# Antibody Fv design against an ACB domain

The site on this ACB domain-containing protein poses a mixed chemical problem. A phenylalanine-rich loop lies beside helices where methionine and leucine mingle with charged and polar residues, so a binder has to cover greasy surface without stranding groups that need water or a hydrogen bond. All structures and binding effects here are computed, not measured.

Target sequence: MSDLKKQFEKAAKDIMSLADRPDNDTMLRLYGLYKQGSEGDVKGPKPGFFDFVGTAKYEAWEKMAGTDSEQAMKKYVDLVKKLVG

Starting Fv: VH: EVQLVESGAEVKKPGSSVKVSCKASGDTFYVSRYSWVRQAPGQGLEWMGGIIAISGTANYAQKFQGRVTITADESTSTAYMELSSLRSEDTAVYYCARSVSKFIFFPRPYKIRLVWGQGTTVTVSS VL: QSALTQPASVSGSLGQSVTISCTGSSSMSRFFNYVSWYQQHPGKAPNLMIYDTNRSPGVSNRFSGSKSGNTASLTISGLQAEDEADYYCSSPLSDYTMVFGGGTKLTVL

This is the structural model for those sequences.
Amino acid sequence: MSDLKKQFEKAAKDIMSLADRPDNDTMLRLYGLYKQGSEGDVKGPKPGFFDFVGTAKYEAWEKMAGTDSEQAMKKYVDLVKKLVG
Amino acid sequence: EVQLVESGAEVKKPGSSVKVSCKASGDTFYVSRYSWVRQAPGQGLEWMGGIIAISGTANYAQKFQGRVTITADESTSTAYMELSSLRSEDTAVYYCARSVSKFIFFPRPYKIRLVWGQGTTVTVSS
Amino acid sequence: QSALTQPASVSGSLGQSVTISCTGSSSMSRFFNYVSWYQQHPGKAPNLMIYDTNRSPGVSNRFSGSKSGNTASLTISGLQAEDEADYYCSSPLSDYTMVFGGGTKLTVL
């Protein structure tokens, strides 16, 4: 397991214990970076208008398409560090 | 405690446009979808379209495609509906409705809350 | 004509039960897991009562939703005077659009 992947997995744990939740835009950016880092480009059918939470998540992941997975992991780790301190 | 306040009543001439605003307050941590529903005097509810606020992509009923534009500004928690090429049959009360759910990082059942604005009367006089 | 058919009116006596139907075409059947019911008093905005078969928070247990095939039903038991209102069903038409039924006027006798 690479050092970056260990940092990425630690950051995913750390974000779950935040006392003060970030705003919606930051939470969706974290979600998108996490999915891009862990699974690569967006895949699967886009949820419909009626699943508006799922659609927001899918679109946040979709915005990261083409970003290298290691680059997404670095961005995720950096963003989590700023939020956790 | 989520509240929606719509802009005031409008009197318009045929062929013009109207833009109705819908401002949300009382929530800080929700993913939301705005919907616009109109009701002509003595008639039923008619869905016009909606938008998922953070995404910015709107969807419209076929009847209104080409005449309606729905937008959202997340920074001010405000949605807008603009209806162009107004006709007398567009005279109606225009409601916004906002569906909200707390953002959940992992999959789990969502709690959905739905709030309606007070309605905006638009009168198109011919 | 709406794609969802509701009776124009129904009536019931105080304390009794009424059922309001909402029927879609067979082409809508894959969306009938998302039927909702709204109550509207004169001059007021609609109020969500039922989404699918689940009561909205704060809605009396006298209101219940059910479905079978292409028909959704709203049942109101123990009718009270304040239940006199217009009732609308709604359903998706597609992955991105929806429609309301024509509405049902409930009269409490």

Numbering is sequential along each chain. Binder residues carry VH or VL; all others belong to the target. Each trial edits the working design, the best so far, and is compared with it. Edits carry forward only where stated.

## The surroundings of Phe52

Initially, VH Val31, VH Ser99 and VH Ser101 gather around Phe52. VH Arg33 grips the adjoining loop, while VH Phe103 and VH Phe105 lie against the helices.

Trial 1 makes VH p.Ile52Trp, VH p.Val100Ile and VL p.Asp95Trp. Computationally, this binder compares unfavorably with the starting design. VH Ile52 originally nestles against Phe49, Phe52 and Thr55, and VL Asp95 shares a backbone hydrogen bond with Phe49. The tryptophans may crowd the loop, but the variant has no reliable pose to confirm this.

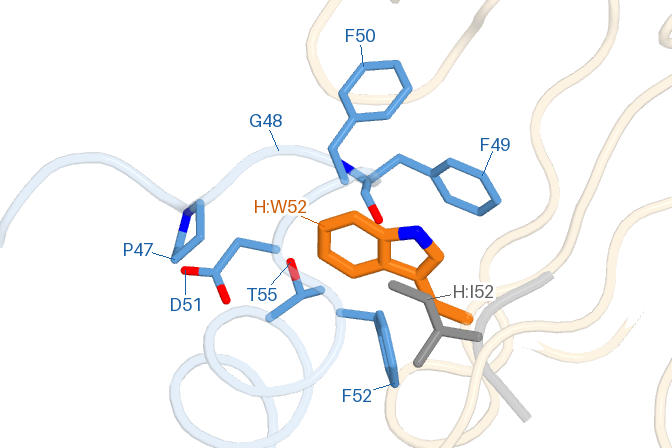
VH p.Ile52Trp overlaid on the earlier pose, with the old side chain gray, the new one orange and target residues, including Phe49, Phe52 and Thr55, blue. In every panel, a dashed line is a polar contact in that particular model; some don't hold up in repeat predictions, and the text doesn't count them.

In trial 2, the VH p.Val31Ile, VH p.Ile104Ser and VL p.Tyr96Lys variant is predicted to bind far better, and becomes the working design. VH Ile31 still meets Phe52 and Val53, perhaps more snugly with its extra carbon. VH Ser104 keeps the backbone hydrogen bond to Lys57, and VL Lys96 only grazes Phe49, like the tyrosine. No edit can be credited alone.

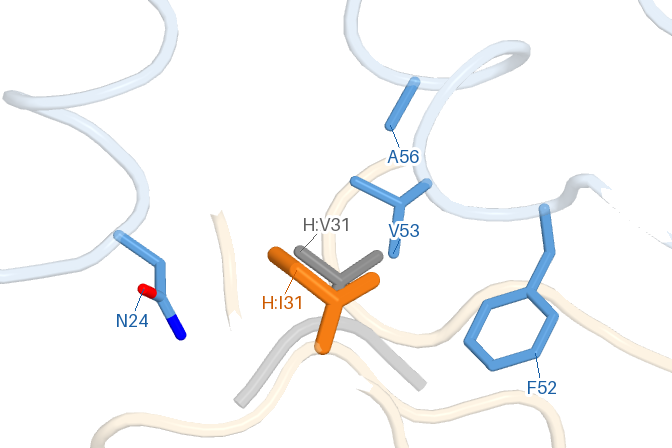
VH p.Val31Ile beside Phe52 and Val53.

If VH p.Phe29Ser, VH p.Ser99Arg and VH p.Pro107Lys are made, as in trial 3, the binder is expected to bind worse. VH Ser29 trades packing on Arg21 for a backbone hydrogen bond to Asn24, and VH Lys107 loses a faint contact with Lys57. VH Arg99 stays against Phe52, where its bulk and charge may contribute to the shift in pose.

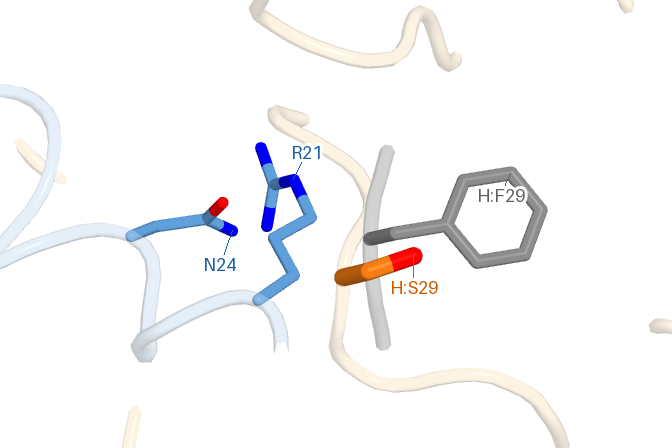
VH p.Phe29Ser near Arg21 and Asn24.

For trial 4, the prediction is that VH p.Ile31Val, VH p.Thr57Ile and VH p.Ser99Met greatly weaken binding. The edits alter residues touching Phe52 and remove a hydroxyl near Glu59. Disturbed packing around Phe52 is plausible, but no dependable pose emerges.

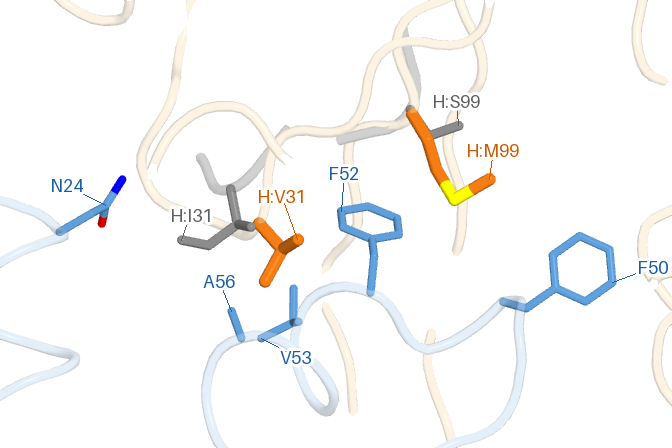
VH p.Ile31Val and VH p.Ser99Met overlaid on the earlier pose near Phe52 and Val53.

## The helical face

Trial 5 introduces VH p.Ile54Phe, VH p.Phe105Asp and VH p.Pro107Asp. Computationally, the binder compares very unfavorably with the working design. Beforehand, VH Ile54 rests on Asn24, Asp25 and Leu28, and VH Phe105 covers Ile15, Met16, Met27, Leu30 and Tyr31. A carboxylate is probably costly to bury in that nonpolar patch, although the variant cannot be placed with confidence.

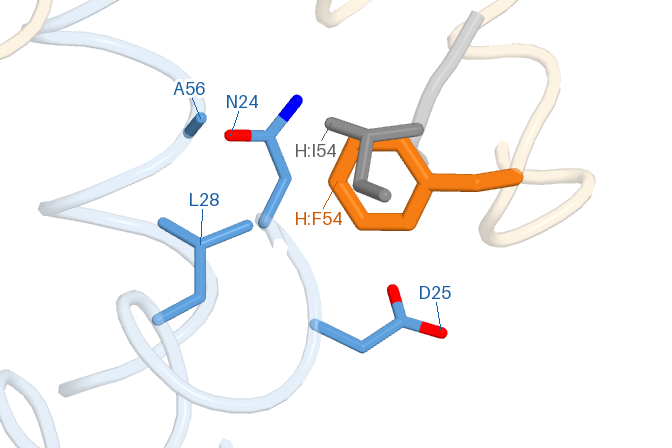
VH p.Ile54Phe beside Asn24, Asp25 and Leu28.

The VH p.Thr57Asn, VH p.Phe103Ile and VH p.Phe105Ile variant of trial 6 is modelled to bind worse. VH Asn57 gains a hydrogen bond to Glu59, and VH Ile103 gains a backbone one to Arg21 while leaving Lys57. VH Ile105, however, merely brushes Met27, suggesting that this patch needs a ring's reach as well as hydrophobicity.

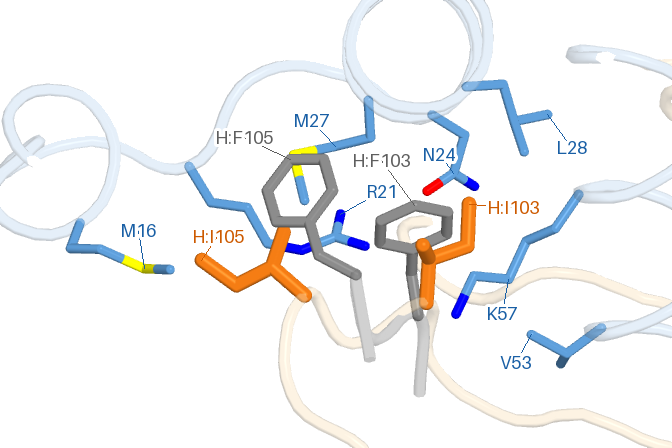
VH p.Phe103Ile and VH p.Phe105Ile near Met27, Leu28 and Lys57.

## The Asn24 rim and the Phe49 loop

With VH p.Phe29Glu, VH p.Ser104Pro and VL p.Met98Leu in trial 7, the binder is expected to bind worse. VH Glu29 loosens the contact with Arg21 and forms no salt bridge, while VL Leu98 meets Phe50 in place of Phe49. VH Pro104 loses the backbone hydrogen bond to Lys57, possibly because proline constrains the loop and lacks an amide hydrogen.

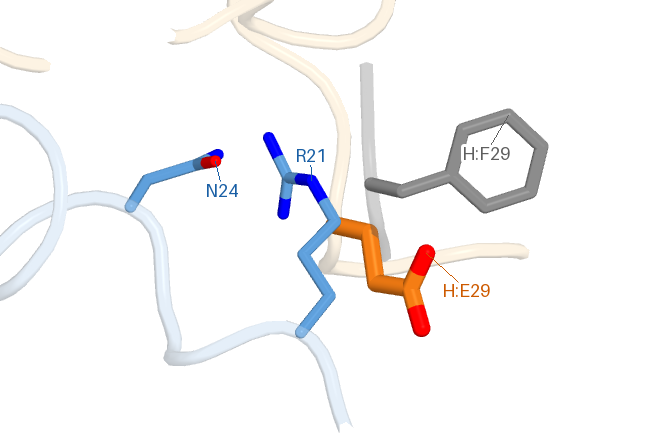
VH p.Phe29Glu near Arg21 and Asn24.

In trial 8, VH p.Phe29Lys, VL p.Pro92Ala and VL p.Met98Leu are predicted to strengthen binding, and all carry forward. VH Lys29 exchanges packing on Arg21 for a backbone hydrogen bond to Asn24. VL Ala92 stays on Phe49, and VL Leu98 now spans Phe49 and Phe50. Backbone hydrogen bonds also link VH Phe105 to Lys57 and VL Asp95 to Phe49, so the benefit may be spread across the interface.

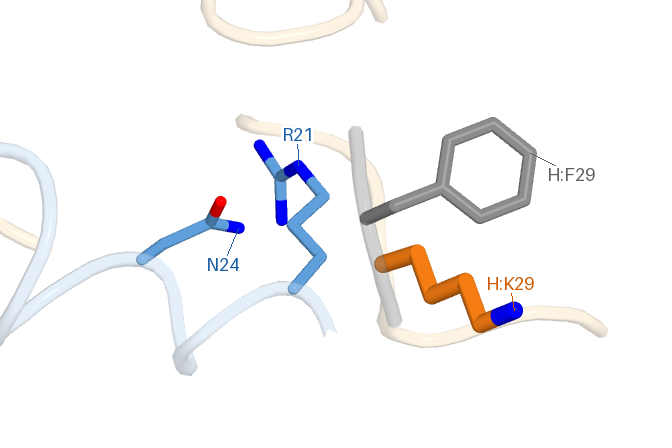
VH p.Phe29Lys near Arg21 and Asn24.

Trial 9 makes VH p.Lys29Ser, VH p.Arg33Leu and VH p.Ser101Ala. Computationally, the binder is comparable to the working design, which stays. VH Ser29 loses the bond to Asn24, but VH Tyr30 picks one up. VH Leu33 gives up arginine's hydrogen bond to the Phe49 backbone yet still lies against Phe49 and Phe52, and VH Ala101 remains on Phe52. Preserved packing may be enough here.

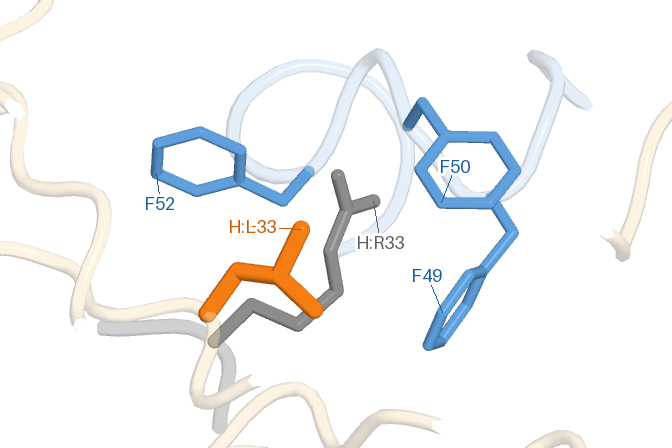
VH p.Arg33Leu among Phe49, Phe50 and Phe52.

In trial 10, the VH p.Ser99Asn, VH p.Phe103Val and VH p.Ser104Asn variant is predicted to bind far worse. VH Asn99 still touches Phe52, and VH Asn104 still bonds to Lys57. The smaller VH Val103 gains a backbone bond to Arg21 but leaves Lys57, and VH Phe105 loses both Tyr31 and its bond to Lys57. CDR-H3 appears less well seated.

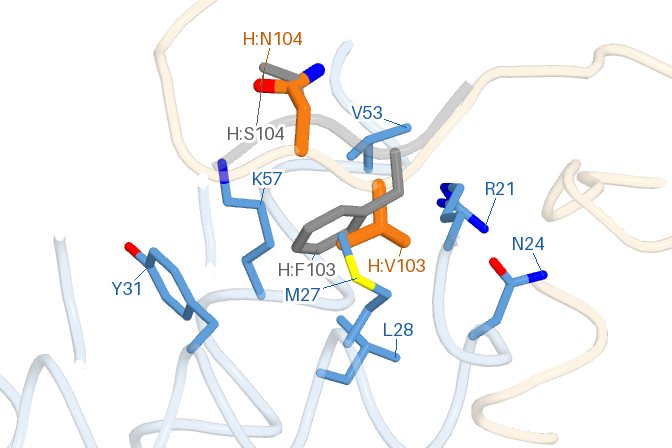
VH p.Phe103Val and VH p.Ser104Asn near Met27, Leu28 and Lys57.

If VH p.Tyr30Leu, VH p.Ser55Thr and VL p.Asp95Asn are made, as in trial 11, the binder is expected to bind better, and these edits join the working design. VH Leu30, like the tyrosine, only skims Asn24. VH Thr55 swaps a hydrogen bond to Glu59 for packing on Ala56, which may suit its added methyl. VL Asn95 loses the backbone bond to Phe49. The contacts do not clearly explain the gain.

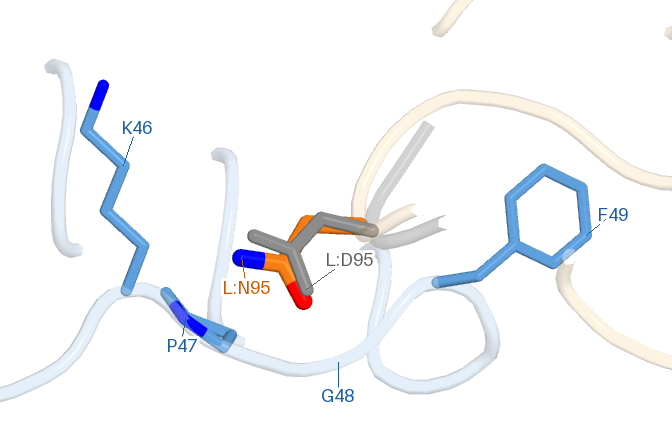
VL p.Asp95Asn beside Lys46, Pro47, Gly48 and Phe49.

For trial 12, the prediction is that VH p.Arg33Leu, VL p.Ala92Gly and VL p.Ser94Asn leave binding about unchanged, so the working design stands. Both edited VL residues let go of Phe49. VH Leu33 again lacks the hydrogen bond but adds Phe50, and VH Ile52 reaches Phe49, which may offset the losses.

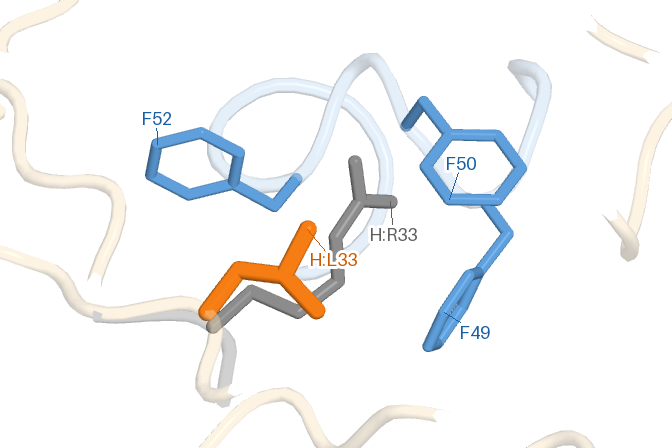
VH p.Arg33Leu with Phe49, Phe50 and Phe52.

## The patch around Met27 and Leu28

Trial 13 introduces VH p.Ile31Leu, VH p.Ile54Leu and VL p.Asn95Asp. Computationally, the binder compares very unfavorably with the working design. VH Leu54 and VL Asp95 keep their predecessors' neighbors, whereas VH Leu31 holds Asn24 and Val53 but loses Phe52. Isoleucine's branching may therefore matter, though the edits are not separated.

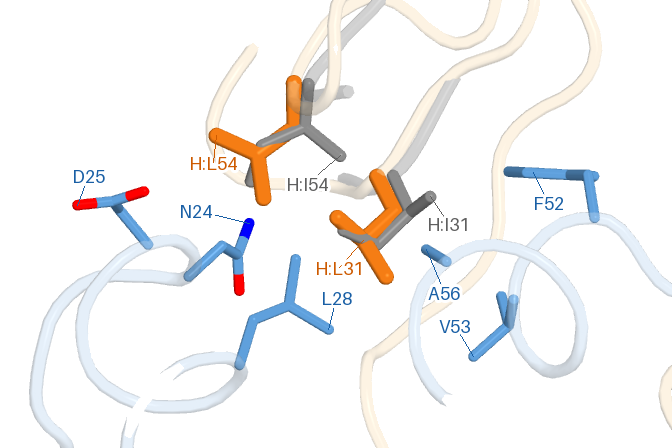
VH p.Ile54Leu and VH p.Ile31Leu near Asn24, Leu28 and Phe52.

The VH p.Ile54Val, VH p.Phe103Ser and VH p.Phe105Ile variant of trial 14 is modelled to bind far worse. VH Val54 retains the same partners, but VH Ser103 has no lasting contact, and VH Ile105 abandons Met16, Met27, Leu30 and Tyr31, holding only Lys57. Uncovering this hydrophobic surface is the likely cost.

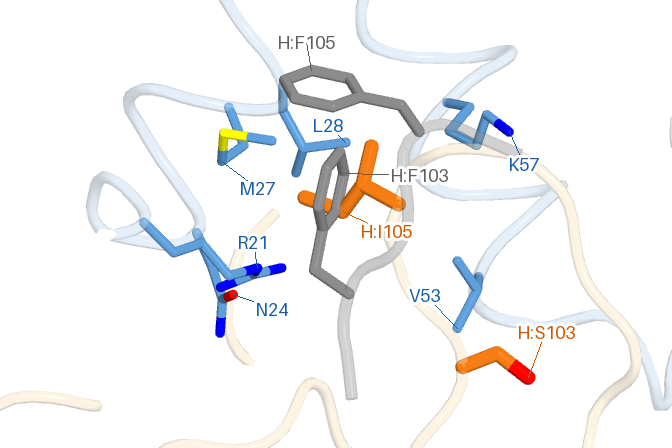
VH p.Phe105Ile and VH p.Phe103Ser near Met27, Leu28 and Lys57, with the old binder overlaid on the new pose.

With VH p.Ser99Leu, VH p.Phe105Tyr and VH p.Phe106Leu in trial 15, the binder is expected to bind far worse. VH Tyr105 reaches Tyr34 and hydrogen-bonds to Tyr76, but loses Tyr31 and the backbone bond to Lys57. VH Leu99 and VH Leu106 stay on Phe52 and Met16, respectively. The hydroxyl may displace the ring, or VH Leu99 may crowd Phe52.

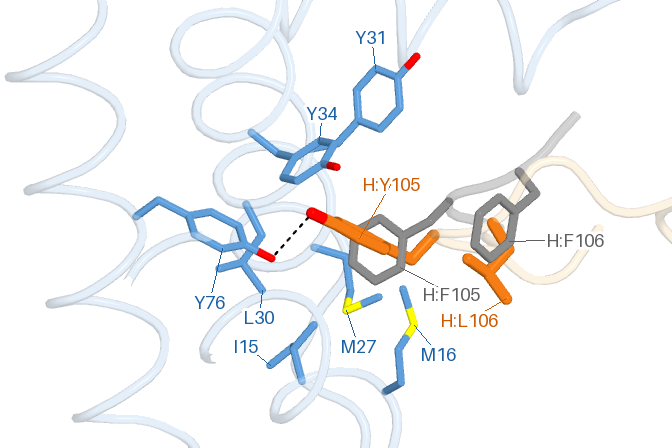
VH p.Phe105Tyr and VH p.Phe106Leu near Met16, Tyr31, Tyr34 and Tyr76.

## The Phe50 side of the loop

In trial 16, VH p.Leu30Gly, VH p.Val100Tyr and VH p.Tyr110Phe are predicted to weaken binding. VH Gly30 gains a backbone hydrogen bond to Asn24, VH Tyr100 remains marginal to Phe52, and VH Phe110 keeps Phe50 while adding Asp51. These contacts leave the decline unexplained, though glycine could make CDR-H1 floppier.

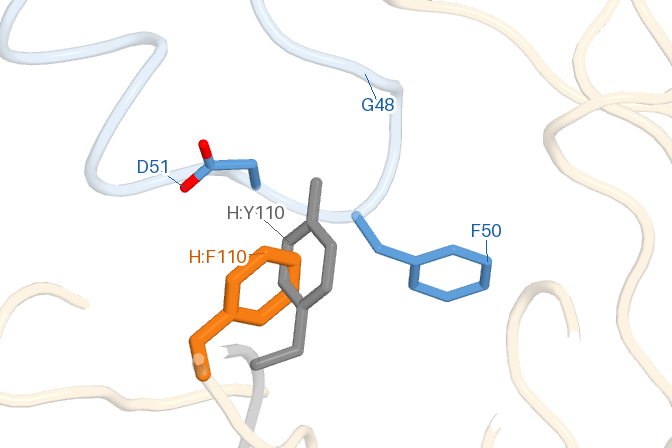
VH p.Tyr110Phe beside Gly48, Phe50 and Asp51.

Trial 17 makes VH p.Ser32Arg, VH p.Arg33Tyr and VH p.Ser99Pro. Computationally, the binder compares very unfavorably with the working design. VH Arg32 replaces a faint Phe52 contact with a salt bridge to Glu59, but approaches the like-charged Lys63. VH Tyr33 keeps its packing without the Phe49 hydrogen bond, and VH Pro99 stays on Phe52. The pose shifts and framework VH Trp47 loses Phe49, suggesting that the rearrangement outweighs the salt bridge.

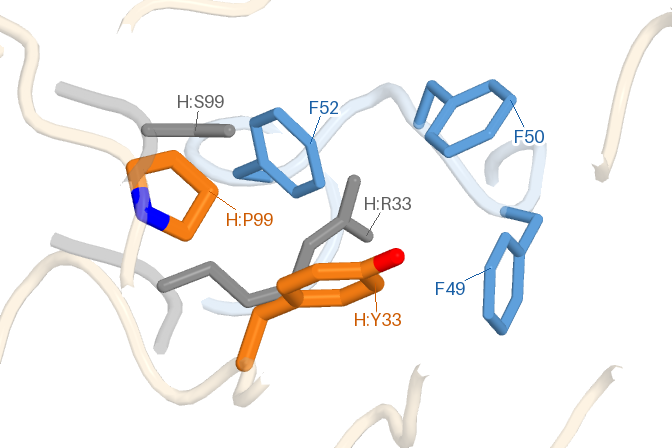
VH p.Arg33Tyr and VH p.Ser99Pro near Phe49, Phe50 and Phe52.

## The whole interface

The best design comes from trial 11 and combines the edits of trials 2, 8 and 11. It is predicted to bind far better than the start, with a confidently modelled interface.

Final Fv: VH: EVQLVESGAEVKKPGSSVKVSCKASGDTKLISRYSWVRQAPGQGLEWMGGIIAITGTANYAQKFQGRVTITADESTSTAYMELSSLRSEDTAVYYCARSVSKFSFFPRPYKIRLVWGQGTTVTVSS VL: QSALTQPASVSGSLGQSVTISCTGSSSMSRFFNYVSWYQQHPGKAPNLMIYDTNRSPGVSNRFSGSKSGNTASLTISGLQAEDEADYYCSSALSNKTLVFGGGTKLTVL

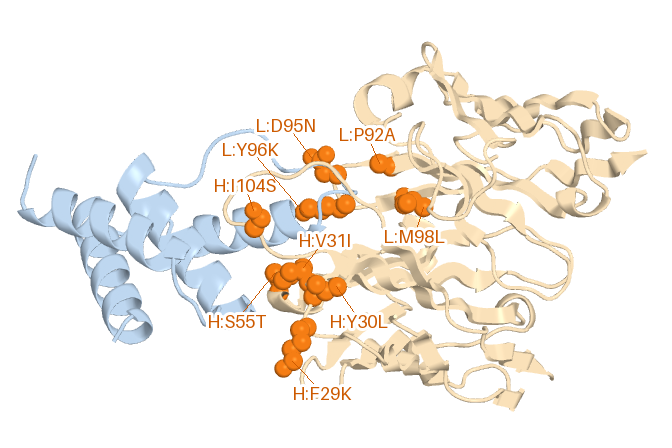
The final complex, with the target pale blue, the binder pale orange and side chains that differ from the start as orange spheres.

Because edits come in groups, preferences at single positions are inferences. On the helices, the predictions favor phenylalanine rings: VH Phe103 over Met27, Leu28 and Lys57, and VH Phe105 over Met16, Met27, Leu30 and Tyr31. They also favor keeping VH Ile54 on Leu28, and a backbone at VH Ser104 and VH Phe105 that can bond to Lys57.

Around Phe52, they favor the branched VH Ile31 and the small VH Ser99. Phe49 and Phe50 suit nonpolar cover from VH Trp47, VH Tyr110, VL Ala92 and VL Leu98, and leucine appears able to stand in for VH Arg33.

The predictions argue against smaller or more polar replacements for VH Phe103 and VH Phe105, larger residues in place of VH Ser99, and proline in place of VH Ser104. They give no support to pursuing a new hydrogen bond or salt bridge at the expense of this central hydrophobic packing.